# Fitting a minibinder to a DUF4830 protein

A protein surface that mixes oily side chains, charged groups and exposed loop backbone poses a chemical problem: a binder must cover the oily parts while making up for the water it strips from the polar ones. Here that surface belongs to a DUF4830 domain-containing protein from Paenibacillus, and the binder has 70 residues.

Target sequence: MYEKYLLEKDLTVVKNMGEEKQYILTRDKLTHLPYMALWGVQNKDVTPYINKEITSKSYIVKNKSLASKLDLRKNDKLKATLLIVDQQIVGGYLLITNTDPAEIPAGLGFSLTGGDIEELSKKDFQTWQQDWISKYKD

Starting binder sequence: NLDLPFLAQQVSMSFDDLELDDSKLILRRKGREVTIISKGNDVTASGDVSPELAIFLKRFFKRRGRRFRV

This is the structural model for those sequences.
């Protein structure tokens, strides 16, 4: 089960939210938002997944150290989304979300370990973005 | 200055749509819209800015040496 994978990353599943979407991971998607952001925090070569069908599955999760690190407010939730290719988990990401439909959330995206792209890549954003776009654009 | 592209990277997964150019970022979700405009050292957010978003944006731009207001 995918929940065991999340538990191995110290993410306790509170709710299974199911399949969010399926899409083909094109080079155009990889060099534009939001896909550049969510694949960027995987911190690995994503070439093997280009032109593959990606299935995502989402869960509400908890982790006390991440709640502190990310300064989660009372109504904030962590949503973990797993990225699946050929029935194998190849990555995932966290999203801060909330339940108040009247508010635009501060929904920041992170790796499953709570890192942003500068932290994970050890590059400033300008350098990372140049390298990423150069590597993946047609 | 890459503050708006970096902000867009950070928040893009939470919005339905975004528009970005050198001085403006527009964020849309569920019929609501926030516009962020950067001019010189000043950044202004307008539209449907929640208190939580305002706090986040203030911190984000303060850490990058920008003057921020709603």
């Amino acid at each position: 089960m995918y929940e065991k994978y999340l538990l191995e990353k110290d993410l306790t599943v509170v709710k299974n939210m199911g399949e969010e979407k399926q899409y083909i991971l094109t080079r155009d998607k990889l060099t534009h938002l939001p896909y550049m952001a969510l694949w960027g925090v995987q911190n690995k070569d994503v070439t093997p997944y280009i032109n593959k069908e990606i299935t995502s599955k989402s869960y509400i999760v908890k982790n006390k150290s991440l709640a502190s690190k990310l300064d989660l407010r009372k109504n904030d939730k962590l949503k973990a989304t797993l990225l699946i290719v050929d029935q194998q988990i190849v990555g995932g990401y966290l999203l801060i979300t909330n339940t108040d439909p009247a508010e635009i959330p501060a929904g920041l995206g992170f790796s499953l370990t709570g890192g942003d792209i500068e932290e994970l890549s050890k590059k400033d954003f300008q350098t990372w973005q140049q390298d990423w776009i150069s590597k993946y654009k047609d | 200055n890459l503050d708006l592209p970096f902000l867009a990277q950070q928040v893009s997964m939470s919005f339905d749509d975004l528009e970005l150019d050198d001085s403006k970022l527009i964020l849309r979700r569920k019929g609501r819209e926030v516009t962020i405009i950067s001019k010189g050292n000043d950044v202004t957010a307008s539209g449907d800015v929640s208190p939580e978003l305002a706090i986040f944006l203030k911190r984000f731009f303060k850490r990058r040496g920008r003057r921020f207001r709603v």

All structures and outcomes here are computed, and none is confirmed by experiment. Each variant makes one change to the parent, the best binder design so far.

## 1. L to H at position 53

L53 lies in the binder's second helix, with unknown contacts because the starting design cannot be reliably placed on the target. Does predicted binding rise with histidine here?

No, it falls. Placement remains uncertain, so no contact explains the decline.

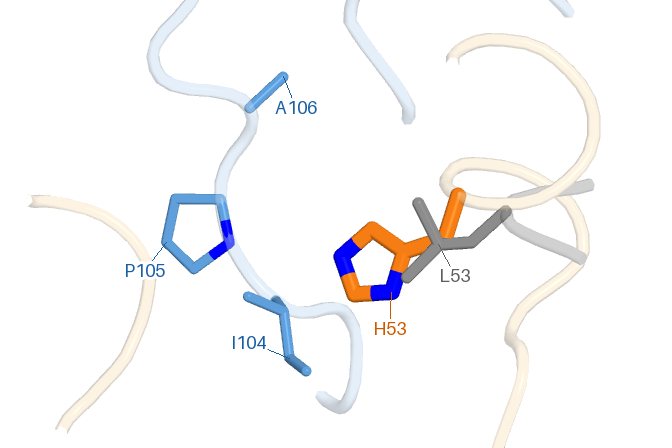
L to H at position 53 near target I104, P105 and A106, with the old side chain gray, the new one orange and target residues blue. Here and below, any dashes link polar atoms that lie close in one sampled model; the text goes by what most predictions agree on, which may be fewer bonds.

## 2. S to F at position 14

S14, in the binder's first helix, has no established partners. Could phenylalanine cost the binder some grip?

Yes, the predicted grip loosens. With no dependable pose, the cause is unclear.

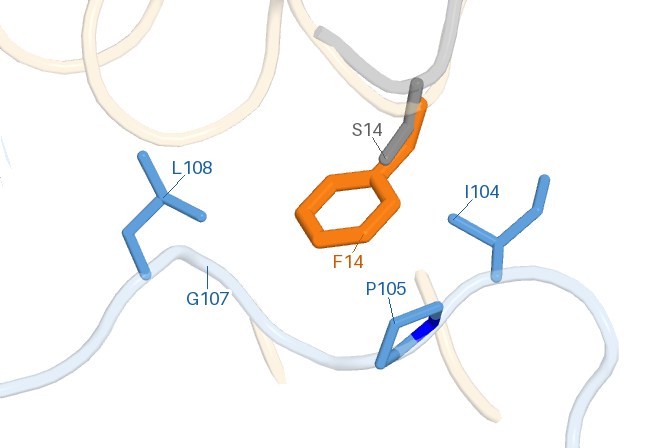
S to F at position 14 near target I104, P105, G107 and L108, with the old binder laid onto the new pose.

## 3. Q to D at position 9

The contacts of Q9, also in the binder's first helix, are unknown. Does aspartate make the binder less effective?

Yes, it is predicted to be less effective. The pose is again too uncertain to say why.

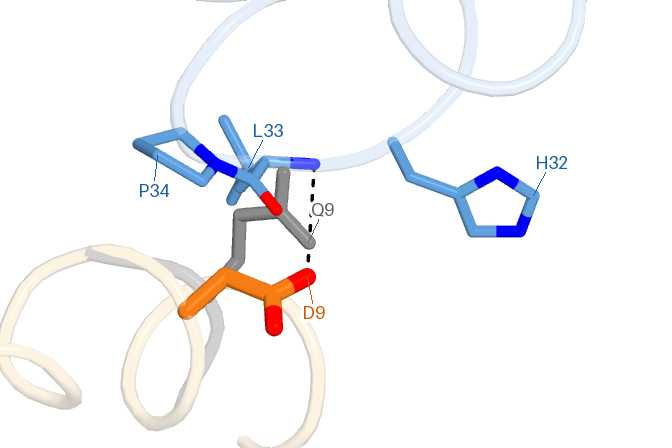
Q to D at position 9 near target H32, L33 and P34, with the old binder laid onto the new pose.

## 4. E to N at position 52

E52, in the binder's second helix, cannot be assigned a partner. What would you anticipate from asparagine?

Essentially no change in predicted binding. Placement stays unresolved, and the starting design remains the parent.

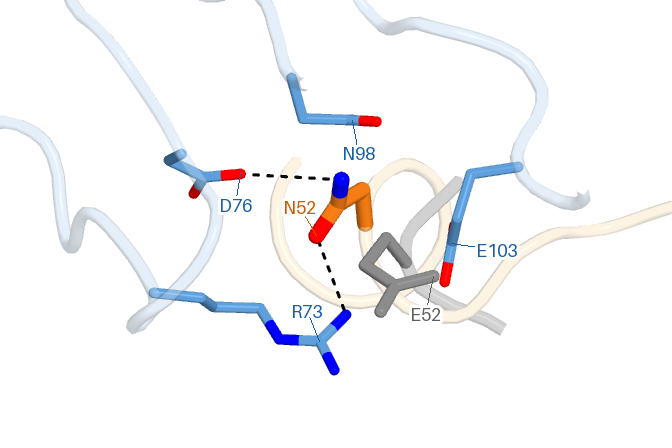
E to N at position 52 near target R73, D76, N98 and E103.

## 5. S to H at position 14

Binder S14 has no known contacts. Relative to the parent, is the histidine variant tighter or looser?

Tighter, by prediction, and it becomes the parent. A credible pose emerges: H14 rests against target L95 and P105 and hydrogen-bonds to the backbone of I96 and G107. A ring with polar nitrogens probably suits this spot because it can both pack and bond, whereas phenylalanine offers only packing and serine little surface.

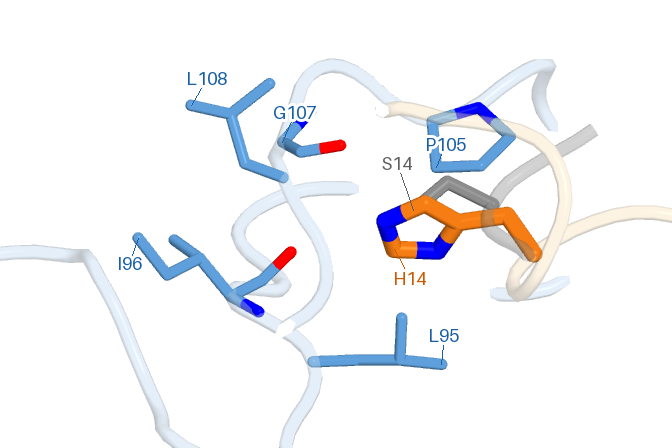
S to H at position 14 near target L95, I96, P105 and G107.

## 6. E to T at position 52

Binder E52 now touches target T99 and lies near the similarly charged E103. Does modelled binding rise with threonine?

No, it falls, and the pose becomes uncertain. Any relief from repulsion may be outweighed by threonine's shorter reach or poorer fit in a helix.

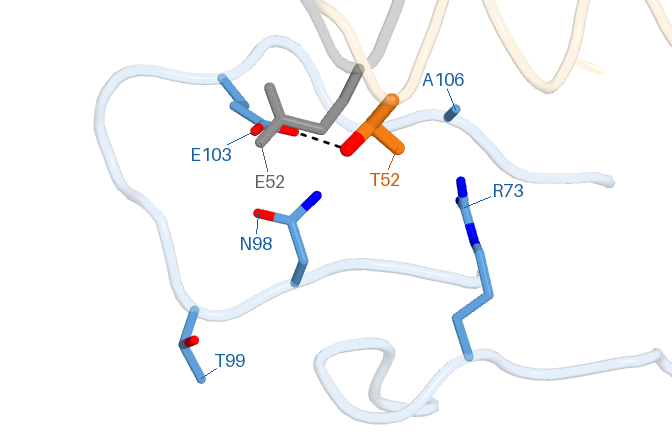
E to T at position 52 near target R73, N98, T99 and E103.

## 7. Q to D at position 9

In this parent, binder Q9 lies against target A37, F125 and W128. Could aspartate cost some grip?

Yes, the predicted grip loosens greatly. The binder loses its defined placement, plausibly because a short, charged side chain is costly to bury among nonpolar groups.

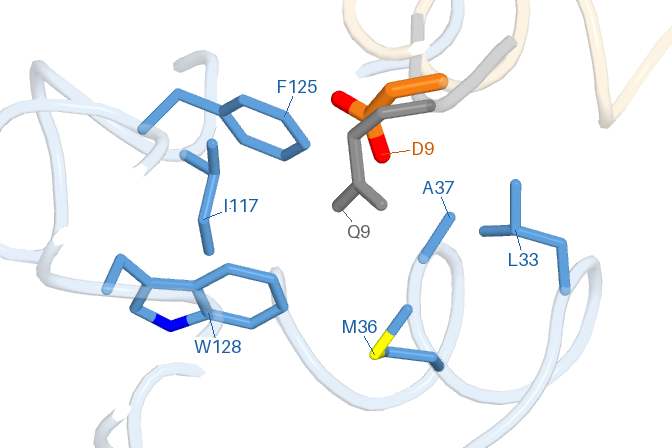
Q to D at position 9 near target A37, F125 and W128, with the variant laid onto the parent's pose.

## 8. L to M at position 18

L18, on the binder's first strand, touches target L33. Does methionine make the binder less effective?

Yes, by prediction, and its pose is no longer dependable. A longer, more flexible side chain may support this strand less well.

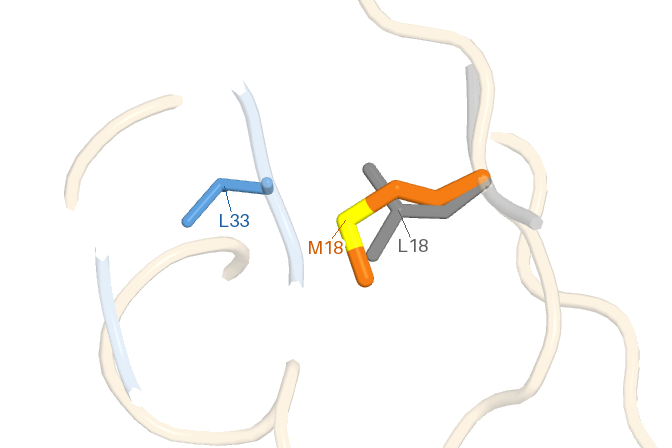
L to M at position 18 near target L33.

## 9. L to V at position 18

The parent still has L18 against target L33. What would you anticipate from valine?

A predicted improvement, which is carried forward. V18 also touches target L33, so the contacts do not explain the gain. Valine's preference for strands may contribute.

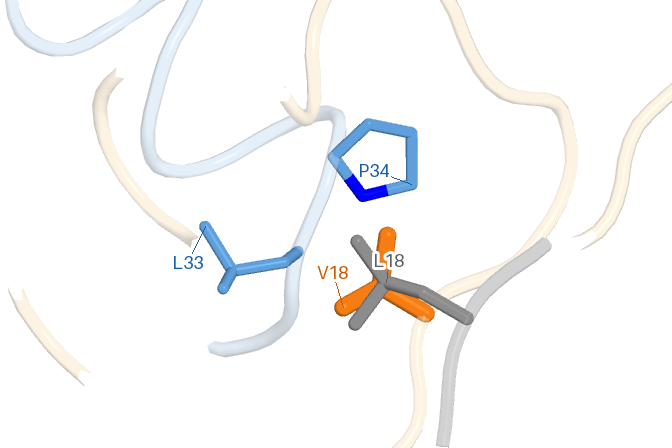
L to V at position 18 near target L33 and P34.

## 10. F to N at position 6

F6, in the binder's first helix, leans on target F125. Is the asparagine variant tighter or looser than the parent?

Looser, in the prediction. N6 finds no consistent partner, binder L2 leaves target Q126, and binder Q9 leaves target A37 and W128. In this parent, aromatic packing seems to be lost without compensation.

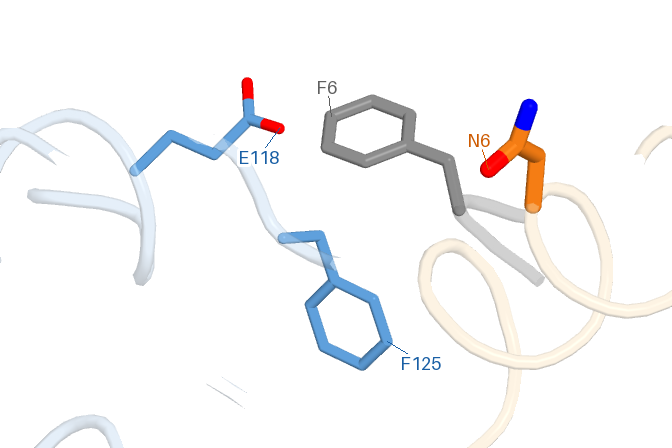
F to N at position 6 near target E118 and F125.

## 11. E to L at position 52

Binder E52 sits against target T99. Does computed binding rise with leucine?

No, it falls. L52 touches target N98 instead, and binder H14 loses its hydrogen bond to the backbone of target I96. An oily side chain may be ill suited to these polar surroundings.

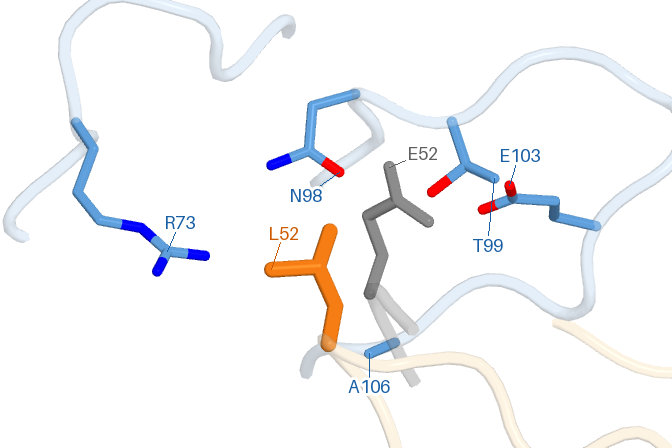
E to L at position 52 near target R73, N98, T99 and E103.

## 12. Q to Y at position 9

Binder Q9 contacts target A37, F125 and W128. Could tyrosine cost some grip?

No, the predicted grip tightens, giving a new parent. Y9 nestles against target L108, I117 and F125. The backbone hydrogen bond of binder Q10 moves from target G109 to L108, binder H14 reaches target A106, and binder S50 bonds to target E103. The large ring seems to reseat the helix favorably, although binder M13 leaves target V41 and H14 gives up its bond to target I96.

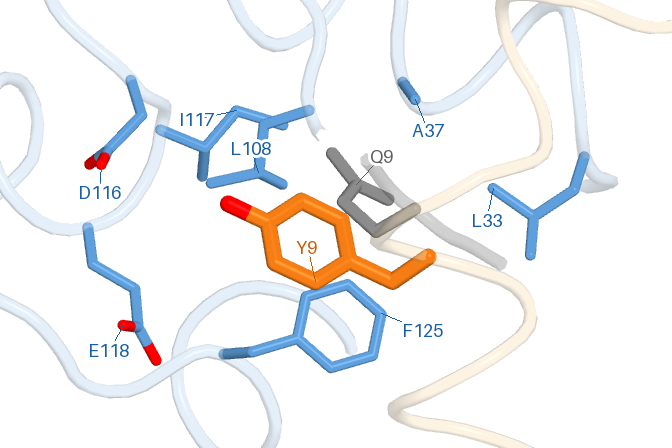
Q to Y at position 9 near target A37, L108, I117 and F125.

## 13. Y to M at position 9

Binder Y9 touches target L108, I117 and F125. Does methionine make the binder less effective?

Yes, predicted binding weakens. M9 meets target A37, I117, F125 and W128, much as glutamine did. Binder Q10 bonds to target G109 again instead of L108, and the contacts just gained by binder H14 and S50 disappear. This suggests that the ring's shape matters beyond simple oiliness.

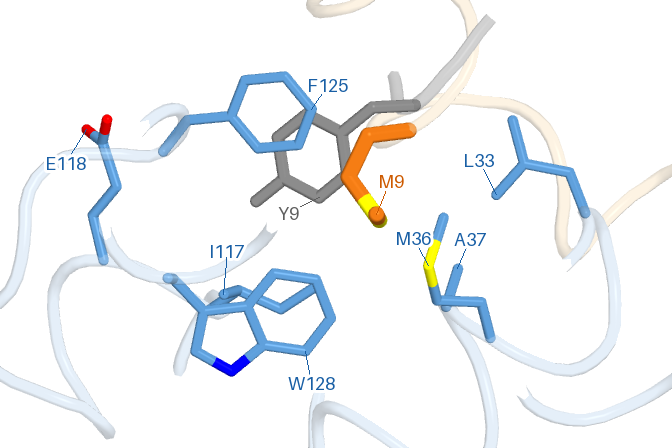
Y to M at position 9 near target A37, I117, F125 and W128.

## 14. E to Q at position 52

Binder E52 now forms a salt bridge with target R73, a hydrogen bond with N98 and a backbone hydrogen bond with E103, whose negative charge is nearby. What would you anticipate from glutamine?

Essentially no predicted change, so E52 stays. Q52 keeps the hydrogen bonds, and the lost attraction and lost repulsion may cancel.

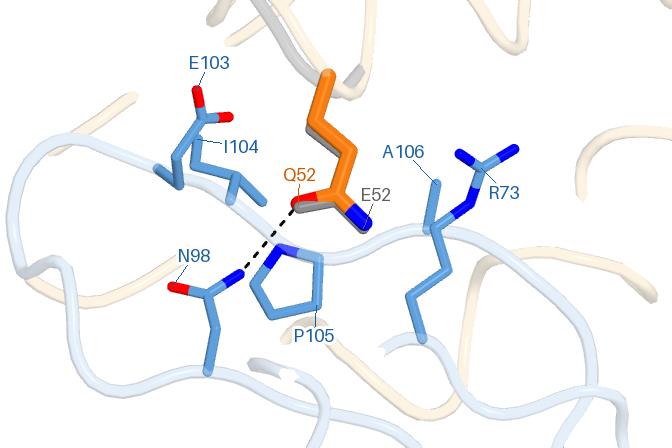
E to Q at position 52 near target R73, N98 and E103.

## 15. F to N at position 6

Binder F6 still rests on target F125, in a parent that now carries Y9. Is the asparagine variant tighter or looser?

Tighter, as modelled, and it becomes the parent. N6 hydrogen-bonds to target Q126, and binder Q10 adds a backbone bond to target G107. This change hurt in variant 10, so Y9 probably positions the helix where asparagine can find a partner.

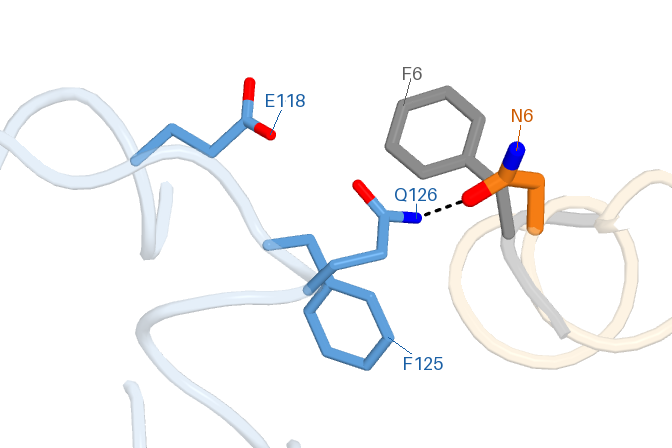
F to N at position 6 near target E118, F125 and Q126.

## 16. Q to E at position 10

Q10, in the binder's first helix, touches target L108 and bonds backbone to backbone with G107 and L108. Does predicted binding rise with glutamate?

No, it stays flat, and Q10 is kept. E10 makes the same contacts, probably because backbone bonds depend little on the side chain. Binder R29 no longer lies near the similarly charged target K79, without evident benefit.

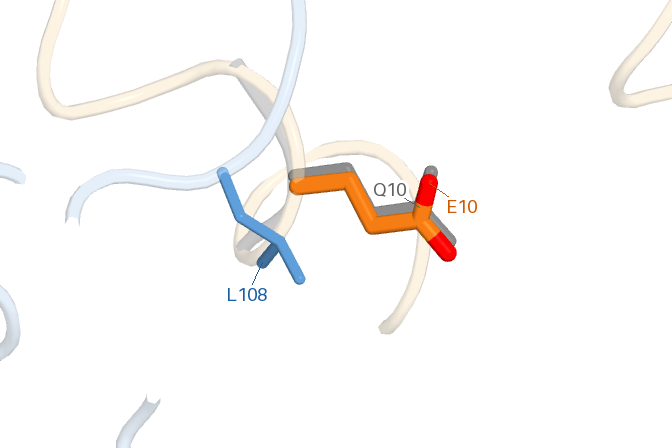
Q to E at position 10 near target L108.

## 17. Y to M at position 9

With N6 in place, binder Y9 still meets target L108, I117 and F125. Could methionine cost some grip?

Yes, the predicted grip loosens sharply. M9 touches target A37, I117 and F125 but misses L108. Binder N6 loses its bond to target Q126, and binder Q10 its bonds to target G107 and L108. New packing elsewhere, against target T99, P105 and A106, does not compensate. The penalty may exceed that of variant 13 because more bonding now depends on tyrosine.

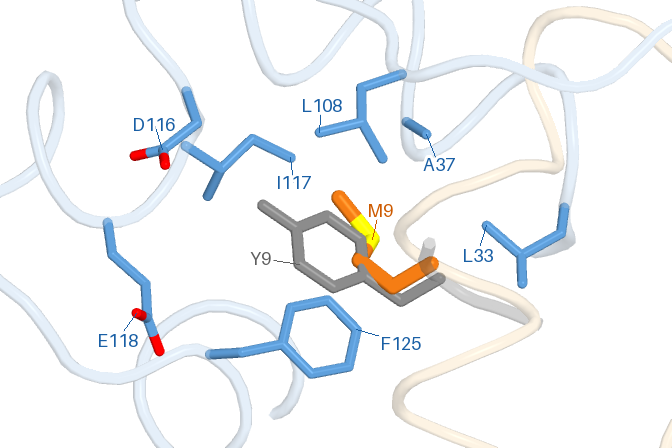
Y to M at position 9 near target A37, L108, I117 and F125.

## 18. E to Q at position 52

Binder E52 now touches target P105, bonds to N98, and has a backbone bond with the like-charged E103. Does glutamine make the binder less effective?

No, it is predicted to be about equally effective, and the parent stays. Q52 keeps the bonds and rests against target E103, suggesting that polarity and reach matter more than charge.

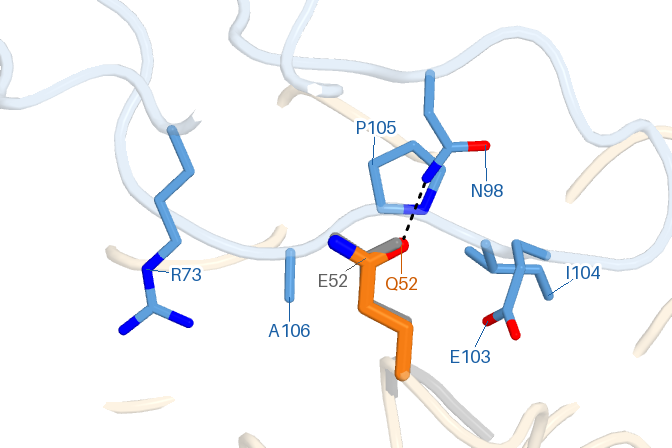
E to Q at position 52 near target N98, E103 and P105.

## 19. F to Y at position 15

F15, in a binder loop, lies against target I104. What would you anticipate from tyrosine?

Essentially no change in computed binding, so F15 stays. Y15 also touches target I104, and binder V11 gains contact with target A106. The added hydroxyl apparently finds no partner.

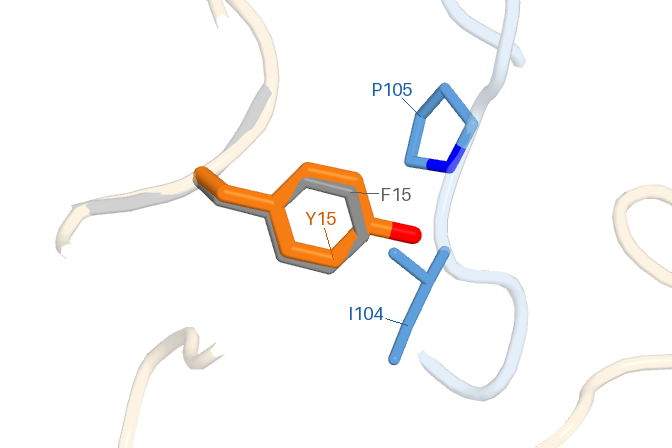
F to Y at position 15 near target I104 and P105.

## What this target wants

The best design is variant 15, predicted to bind far better than the start, with a confidently modelled interface. It carries F to N at position 6, Q to Y at position 9, S to H at position 14 and L to V at position 18.

Final binder sequence: NLDLPNLAYQVSMHFDDVELDDSKLILRRKGREVTIISKGNDVTASGDVSPELAIFLKRFFKRRGRRFRV

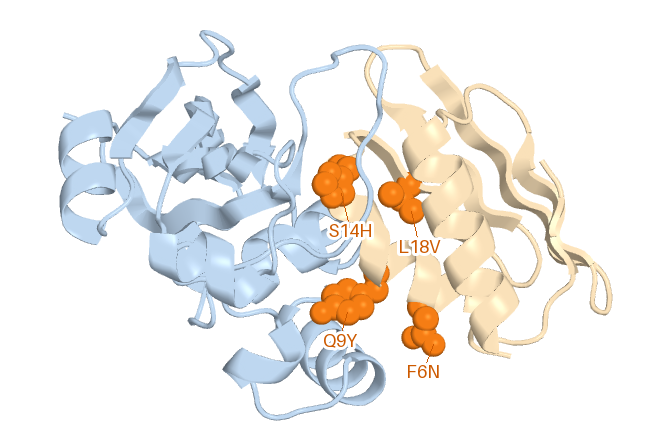
The final complex, with the target pale blue, the binder pale orange and side chains that differ from the start as orange spheres.

The predictions favor a first helix that combines nonpolar packing with hydrogen bonds to the target's loop backbone. Histidine at binder position 14 does both, beside target L95, P105 and G107. Tyrosine at position 9 covers target L108, I117 and F125 and appears to align the backbone of binder position 10, where glutamine or glutamate serves. Asparagine at position 6 is favored only with that tyrosine present. Binder M13, never varied, fills a patch that includes target L38, Y93 and L95.

Outside this helix, the predictions favor compact valine at binder position 18, accept phenylalanine or tyrosine at 15, and prefer a long polar side chain at 52, charged or neutral. They disfavor aspartate or methionine at 9, methionine at 18, and threonine or leucine at 52. Phenylalanine at 14 and histidine at 53 also look best avoided, though both were judged without a reliable pose.